Interviewer: The target is a SnoaL-like domain-containing protein: MTSEAIATVEAYFDAFGTRDMERVLSHFTPEATWTIPGDPALTPWAGSRTGPVEIRQSLTAFFAAVEPLAFELGTMVEVDGRVLAPGWYSSRFHPSGQVLESEMILRFTVADGLIDDYRVFEDSLGITRTHLGDPLTSTPG

The starting minibinder is: EYERDIQINESPERGVGMIKVRARDRRTGDVRFFFAGVSARDADLEEARRRARRIAERSGLSRRDRRVLVALILAAAAIILYLLSR

Computed backbone of the complex, before any changes:
């Protein structure tokens, strides 16, 4: 059985895959929080954001620097009012041109069919090294 | 036993395409989603083929569906590379 919250998350990923910014942002509440781990001085999409204006800034920085090549979401589960989505991705990072393949867990809170909180749990060190062009980038294993 | 929906969306002006697979296990009701982007920044079709195989191997799809997915990724990559070379 697919819950309303999981359907909302699926719709968000449909929009994310098209890179249609207005469509992506339409899935968030006006007060939505958005947290990407990392140092925003090194990876400008990282940090905590609130509301569509700030989330747009993060996504704009992300798509300017990161080329999503593939991603998969495993079975989503709903726990304590949140959706957890295990997954993996392959992305090319610029200006380095390097590709990182890594795993992640995404966490969403959904209110009235809109995302109210988003946080990713991922290898921020590997991402930062790949973005900056560090030849010792981590390989997940 | 599986209910599957495969979509292909392209944006040739941005040099990207997307293949989405939604797979629902009829026994358990579990749903998984797979998205593969196709980009003009791939070095060549051989690199696209290697990426497509790796993507398909991680997908959890049936052997038949994995073969279909690889073929679709390669076709989309070829189309995008052709359109951008004009």
């Amino acid at each position: 059985m697919t819950s309303e919250a999981i359907a909302t998350v699926e719709a968000y990923f449909d929009a994310f895959g098209t890179r249609d910014m207005e469509r992506v942002l339409s899935h968030f509440t006006p007060e939505a929080t958005w947290t990407i781990p990392g140092d925003p001085a090194l990876t400008p999409w990282a940090g905590s954001r609130t509301g569509p204006v700030e989330i747009r800034q993060s996504l704009t920085a992300f798509f300017a620097a990161v080329e999503p090549l593939a991603f998969e979401l495993g079975t989503m589960v709903e726990v304590d009012g949140r959706v957890l989505a295990p997954g993996w991705y392959s992305s090319r990072f610029h200006p380095s041109g390097q590709v990182l393949e890594s795993e992640m867990i995404l966490r969403f809170t959904v209110a009235d069919g809109l995302i109210d909180d988003y946080r990713v749990f991922e290898d921020s060190l590997g991402i930062t090294r790949t973005h900056l062009g560090d030849p010792l980038t981590s390989t997940p294993g | 036993e599986y209910e599957r929906d495969i979509q292909i969306n392209e944006s040739p002006e941005r040099g990207v395409g997307m293949i989405k697979v939604r797979a629902r296990d009829r026994r358990t009701g579990d749903v998984r989603f797979f998205f593969a982007g196709v980009s003009a920044r791939d070095a060549d079709l051989e690199e696209a083929r290697r990426r497509a195989r790796r993507i398909a191997e991680r997908s959890g799809l049936s052997r038949r569906d994995r073969r279909v997915l690889v073929a679709l990724i390669l076709a989309a990559a070829a189309i995008i590379l052709y359109l951008l070379s004009r």

All structures and changes in binding here are predictions, not measurements.

Is Gly29Tyr in the binder likely to harm binding?

Designer: Yes, it is predicted to be very harmful. Gly29, in the binder's third strand, has no consistent contact with the target, and with tyrosine no reliable bound arrangement emerges. The contacts don't explain this, though the binder's own fold may need glycine's flexibility. The starting design remains the baseline.

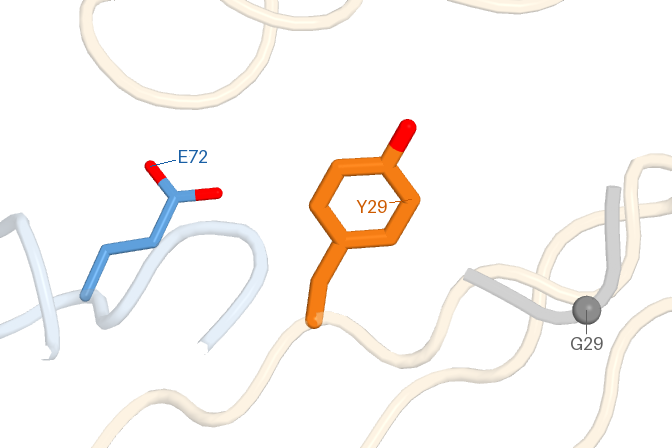
Gly29Tyr overlaid on the earlier pose near target Glu72, with the old side chain gray, the new one orange and target residues blue. Only one of the repeated predictions is pictured each time, with dashes for its possible hydrogen bonds; a bond that most other predictions lack is treated as absent in the text.

Interviewer: Is Gly60Leu harmful or helpful to the complex?

Designer: Harmful, by prediction. This binder loop glycine only grazes target Glu72, and the leucine candidate cannot be placed on the target with confidence. The loop may need a backbone shape that leucine adopts poorly, so glycine stays.

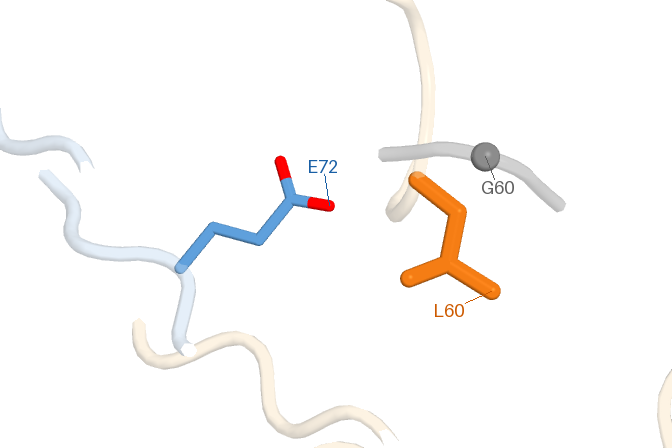
Gly60Leu beside target Glu72.

Interviewer: Does Arg51Met raise, lower or preserve predicted binding?

Designer: It preserves it. In the binder's first helix, Arg51 rests against target Leu69, whereas methionine meets Ala70. Other contacts shift too: binder Met18 moves from target Gly17 to Pro68, binder Lys20 loses its salt bridge to target Glu10, and binder Arg22 gains one to target Asp14. These exchanges seem to cancel, and the baseline is unchanged.

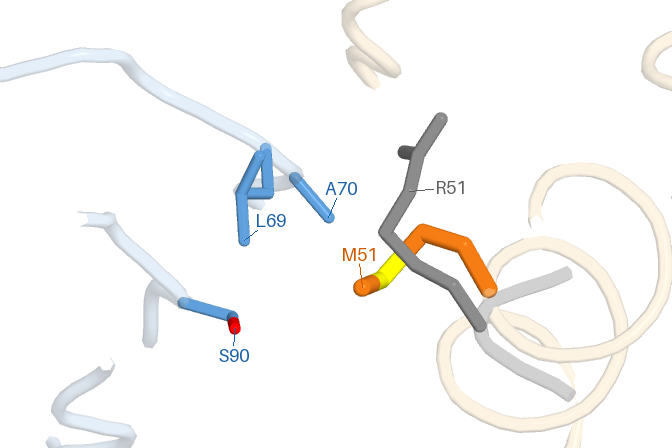
Arg51Met with target Leu69, Ala70 and Ser90.

Interviewer: What's the likely effect of Phe33Met?

Designer: A predicted gain in binding. Phe33, in the binder's third strand, lies against target Glu10, Leu73 and Met76. Methionine gives up Met76 but keeps the others, including the backbone hydrogen bond with Leu73. No new contact accounts for the gain, but a flexible hydrophobic chain may fit beside the paired strands more easily than a rigid ring. This becomes the baseline.

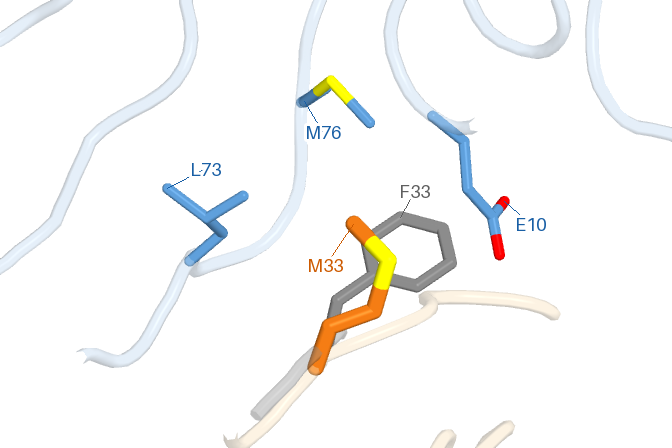
Phe33Met among target Glu10, Leu73 and Met76.

Interviewer: Is the Phe35Val candidate predicted to be the better binder?

Designer: No, predicted worse, so it is dropped. At this third-strand position, both residues touch target Phe71 and hydrogen-bond to its backbone. Meanwhile, binder Arg22 switches its salt bridge from target Glu10 to Asp14. My inference is that the smaller valine covers the aromatic Phe71 less fully.

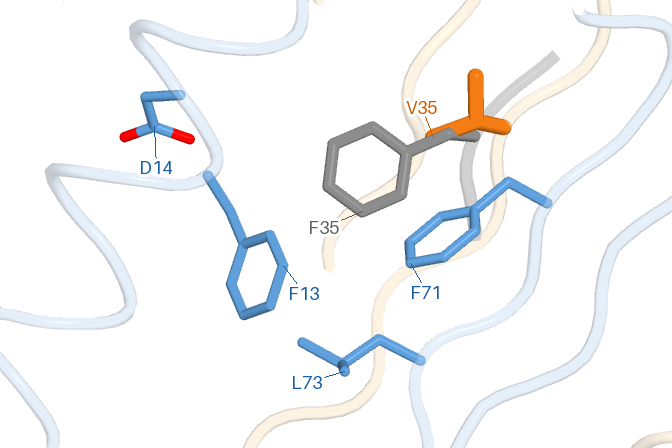
Phe35Val with target Phe13, Asp14, Phe71 and Leu73.

Interviewer: True or false: Val31His is expected to strengthen binding.

Designer: False; predicted binding gets weaker. Val31, also in the third strand, just brushes target Gly74 and Thr75, while histidine brings backbone hydrogen bonding to Thr75. That looks favorable, so the contacts don't explain the loss. Valine's preference for strands may matter, and it stays.

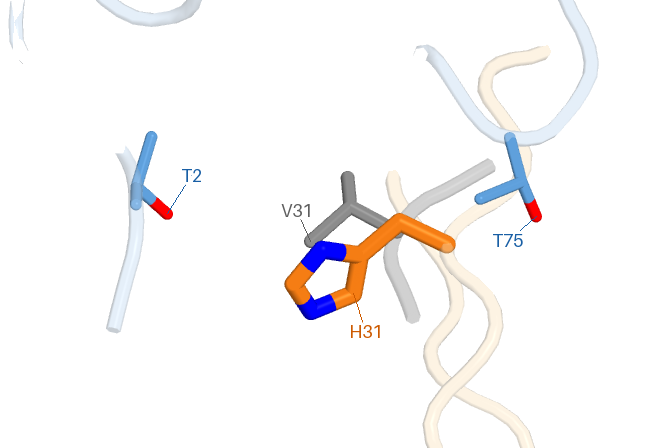
Val31His near target Thr2 and Thr75.

Interviewer: Is Arg22Tyr likely to hurt binding?

Designer: Yes, a large loss is predicted. Arg22, in the binder's second strand, leans on target Glu10 and forms a salt bridge with it. With tyrosine, there is no dependable picture of the complex, so the cause is uncertain. A bulky ring may simply fit badly here. The baseline holds.

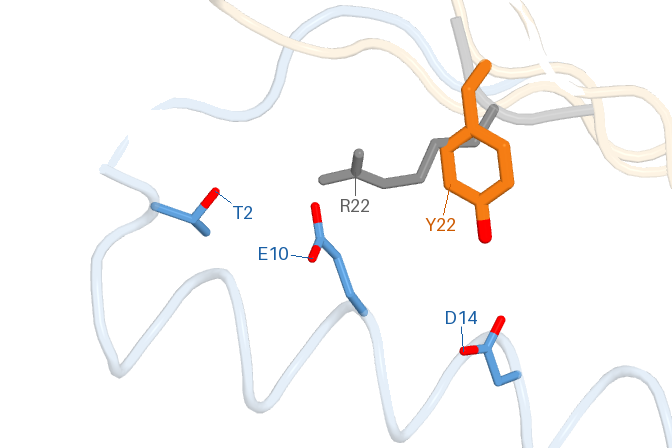
Arg22Tyr with target Thr2, Glu10 and Asp14.

Interviewer: Does Arg22Gln help or harm the complex?

Designer: Neither; it is predicted to be roughly neutral. Glutamine loses the salt bridge to target Glu10 and only skims Asp14. That suggests the bridge is dispensable when a fairly long, flexible, polar side chain takes arginine's place. With no advantage to the substitution, Arg22 stays.

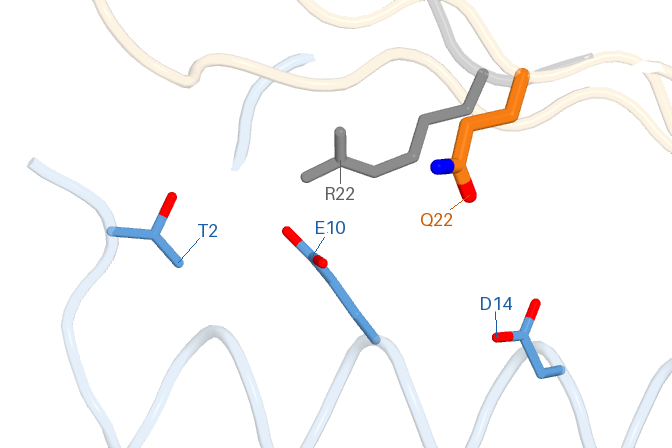
Arg22Gln with target Thr2, Glu10 and Asp14.

Interviewer: Would Arg41Tyr raise, lower or preserve binding?

Designer: It is predicted to lower it. In the baseline, this binder loop arginine forms a salt bridge with target Glu67. Tyrosine sits against Glu67 and His94 and hydrogen-bonds to the latter. Those contacts apparently don't repay the lost charge pairing, and the candidate is set aside.

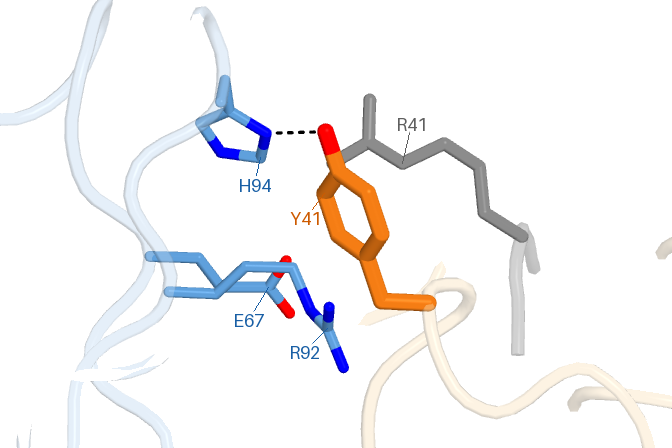
Arg41Tyr near target Glu67, Arg92 and His94, with the old binder overlaid on the new pose.

Interviewer: What effect is expected from Arg58Lys?

Designer: A loss in modelled binding. From the binder's first helix, Arg58 lies against target Trp88 and makes a salt bridge with Glu103. Lysine keeps the Trp88 contact but loses the bridge. Since both are positive, arginine's longer reach and broad guanidinium group probably matter. Arginine is retained.

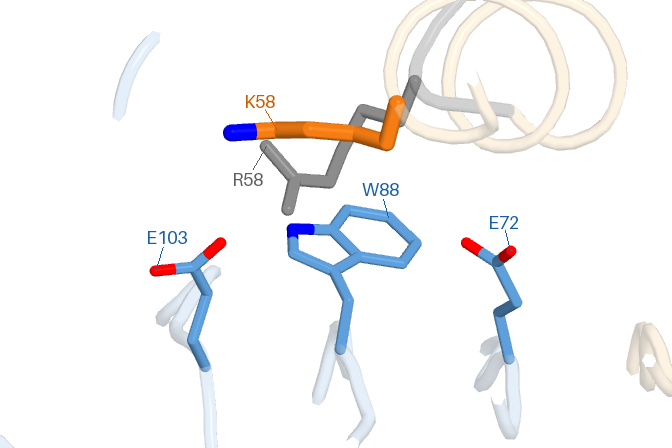
Arg58Lys with target Glu72, Trp88 and Glu103.

Interviewer: Is Ser39Asn predicted to give a better binder?

Designer: No, predicted comparable. Ser39, in the third strand, makes only glancing contact with target Glu67 in the baseline, and asparagine hydrogen-bonds to it. Such a bond may do little more than replace bonds to water. The substitution is not carried forward.

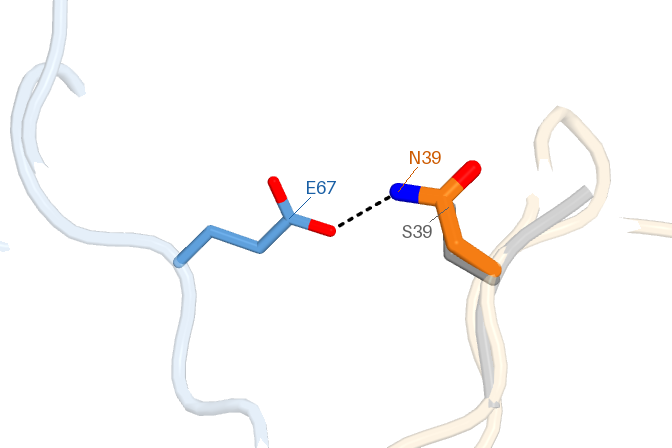
Ser39Asn beside target Glu67.

Interviewer: True or false: Ile55Leu strengthens predicted binding.

Designer: True, and by a large margin. In the binder's first helix, Ile55 contacts target Ala70, while leucine reaches Phe71 and Trp88 as well. Leucine branches farther from the backbone, which plausibly lets it fill this hydrophobic patch. Binder Arg58 also gains a salt bridge to target Glu72, and the backbone of binder Val31 a hydrogen bond to target Thr75. Leu55 joins Met33 in the baseline.

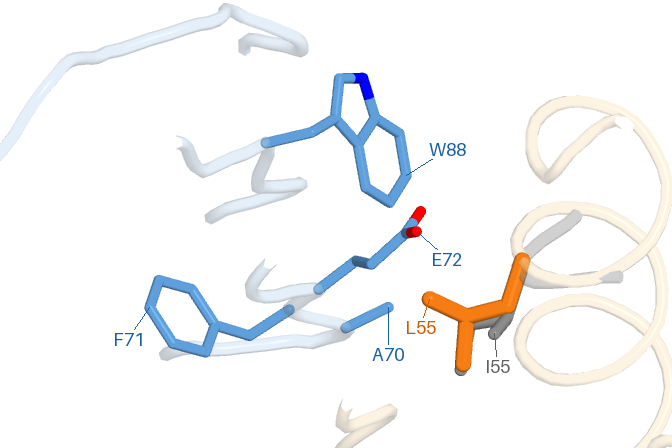
Ile55Leu among target Ala70, Phe71, Glu72 and Trp88.

Interviewer: Is Gly37Phe likely to be harmful to binding?

Designer: No, it is expected to be beneficial. Gly37, in the third strand, hydrogen-bonds backbone to backbone with target Leu69. Phenylalanine keeps that bond and settles against target Gly17, Pro68 and Leu69, probably covering surface that glycine leaves bare. Binder Arg14 gains a hydrogen bond to the backbone of target Thr18, though binder Phe35 loses touch with target Leu73. This candidate is the new baseline.

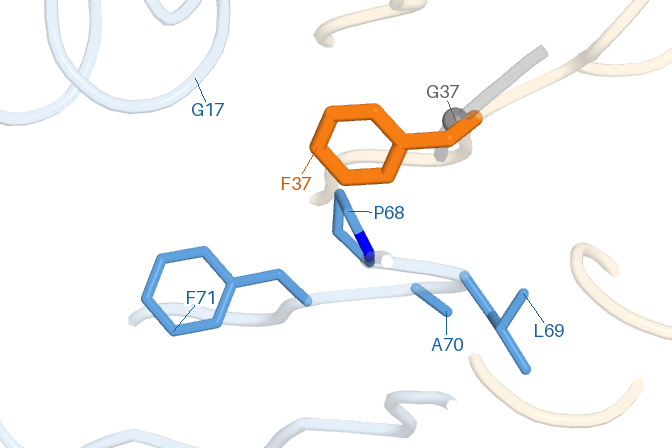
Gly37Phe with target Gly17, Pro68, Leu69, Ala70 and Phe71.

Interviewer: Is Asn9Ile helpful or harmful to the complex?

Designer: Harmful, as modelled. Either residue, in the binder's first strand, touches target Thr18. With isoleucine, however, binder Arg14 loses its hydrogen bond to the Thr18 backbone. That may outweigh a new contact between binder Arg32 and target Gly74. Asparagine stays.

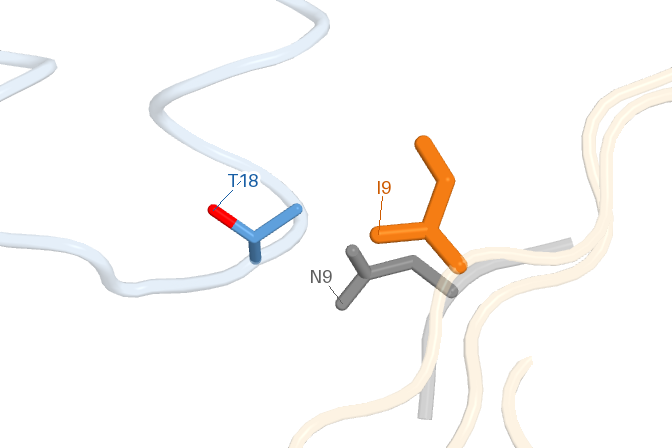
Asn9Ile beside target Thr18.

Interviewer: On the current baseline, does Arg58Lys raise, lower or preserve predicted binding?

Designer: It lowers it here too. Lysine again keeps target Trp88 and loses the salt bridge to Glu103. Binder Arg54 also stops packing against target Trp88 and Glu101, and a new contact between binder Phe37 and target Phe71 apparently cannot compensate. The baseline keeps arginine.

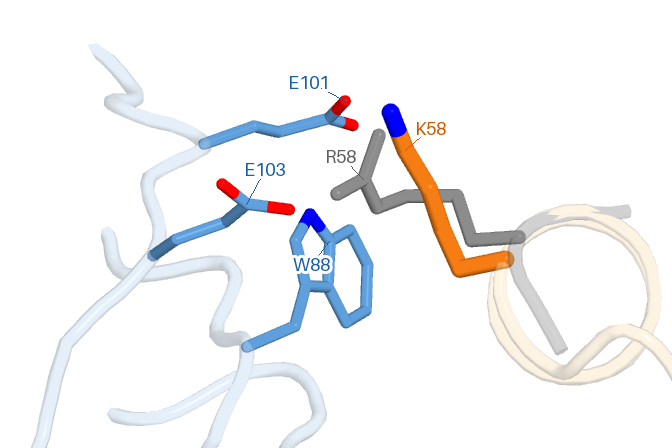
Arg58Lys with target Trp88, Glu101 and Glu103.

Interviewer: What's the likely effect of Arg22Gly?

Designer: A loss in predicted binding, so it is not adopted. Glycine loses arginine's packing and salt bridge with target Glu10, and binder Lys20 no longer rests against target Asp14. Since glutamine is tolerated on an earlier baseline, charge alone is an unlikely explanation. Removing the side chain may loosen the binder's second strand.

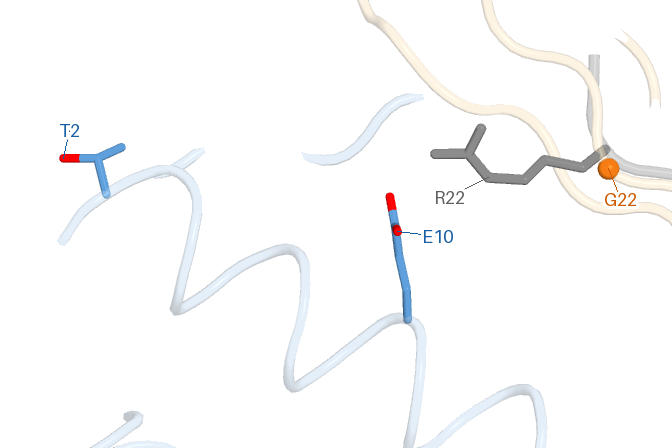
Arg22Gly near target Thr2 and Glu10.

Interviewer: Which design is best overall?

Designer: The Phe33Met/Gly37Phe/Ile55Leu design, which has a confidently modelled interface and is predicted to bind far better than the start: EYERDIQINESPERGVGMIKVRARDRRTGDVRMFFAFVSARDADLEEARRRARRLAERSGLSRRDRRVLVALILAAAAIILYLLSR

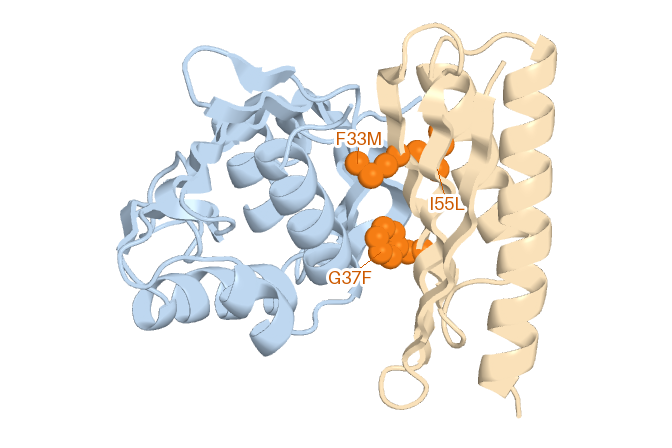
The final complex, with the target pale blue, the binder pale orange and the side chains of Phe33Met/Gly37Phe/Ile55Leu as orange spheres.

Interviewer: What does this target want from a binder?

Designer: The predictions favor a strand whose backbone pairs with target Leu73, Phe71 and Leu69 through binder positions 33, 35 and 37. They prefer flexible methionine at 33 and aromatic rings at 35 and 37. From the binder's helix, they favor leucine at 55 against target Ala70, Phe71 and Trp88.

Around that hydrophobic center, positive side chains meet the target's acidic ones: binder Lys20 with Glu10 and Asp14, binder Arg32 with Glu72, binder Arg54 with Glu101, and binder Arg58 with Glu103. Position 58 does better with arginine than lysine, while 22 accepts arginine or glutamine.

The predictions argue against bulky replacements for binder Gly29 and Gly60, tyrosine or glycine at 22, isoleucine at 9, histidine at 31, valine at 35 and tyrosine at 41. An added hydrogen bond is not enough by itself to improve predicted binding. The predicted gains come from hydrophobic side chains that appear to fit better while the backbone pairing stays intact.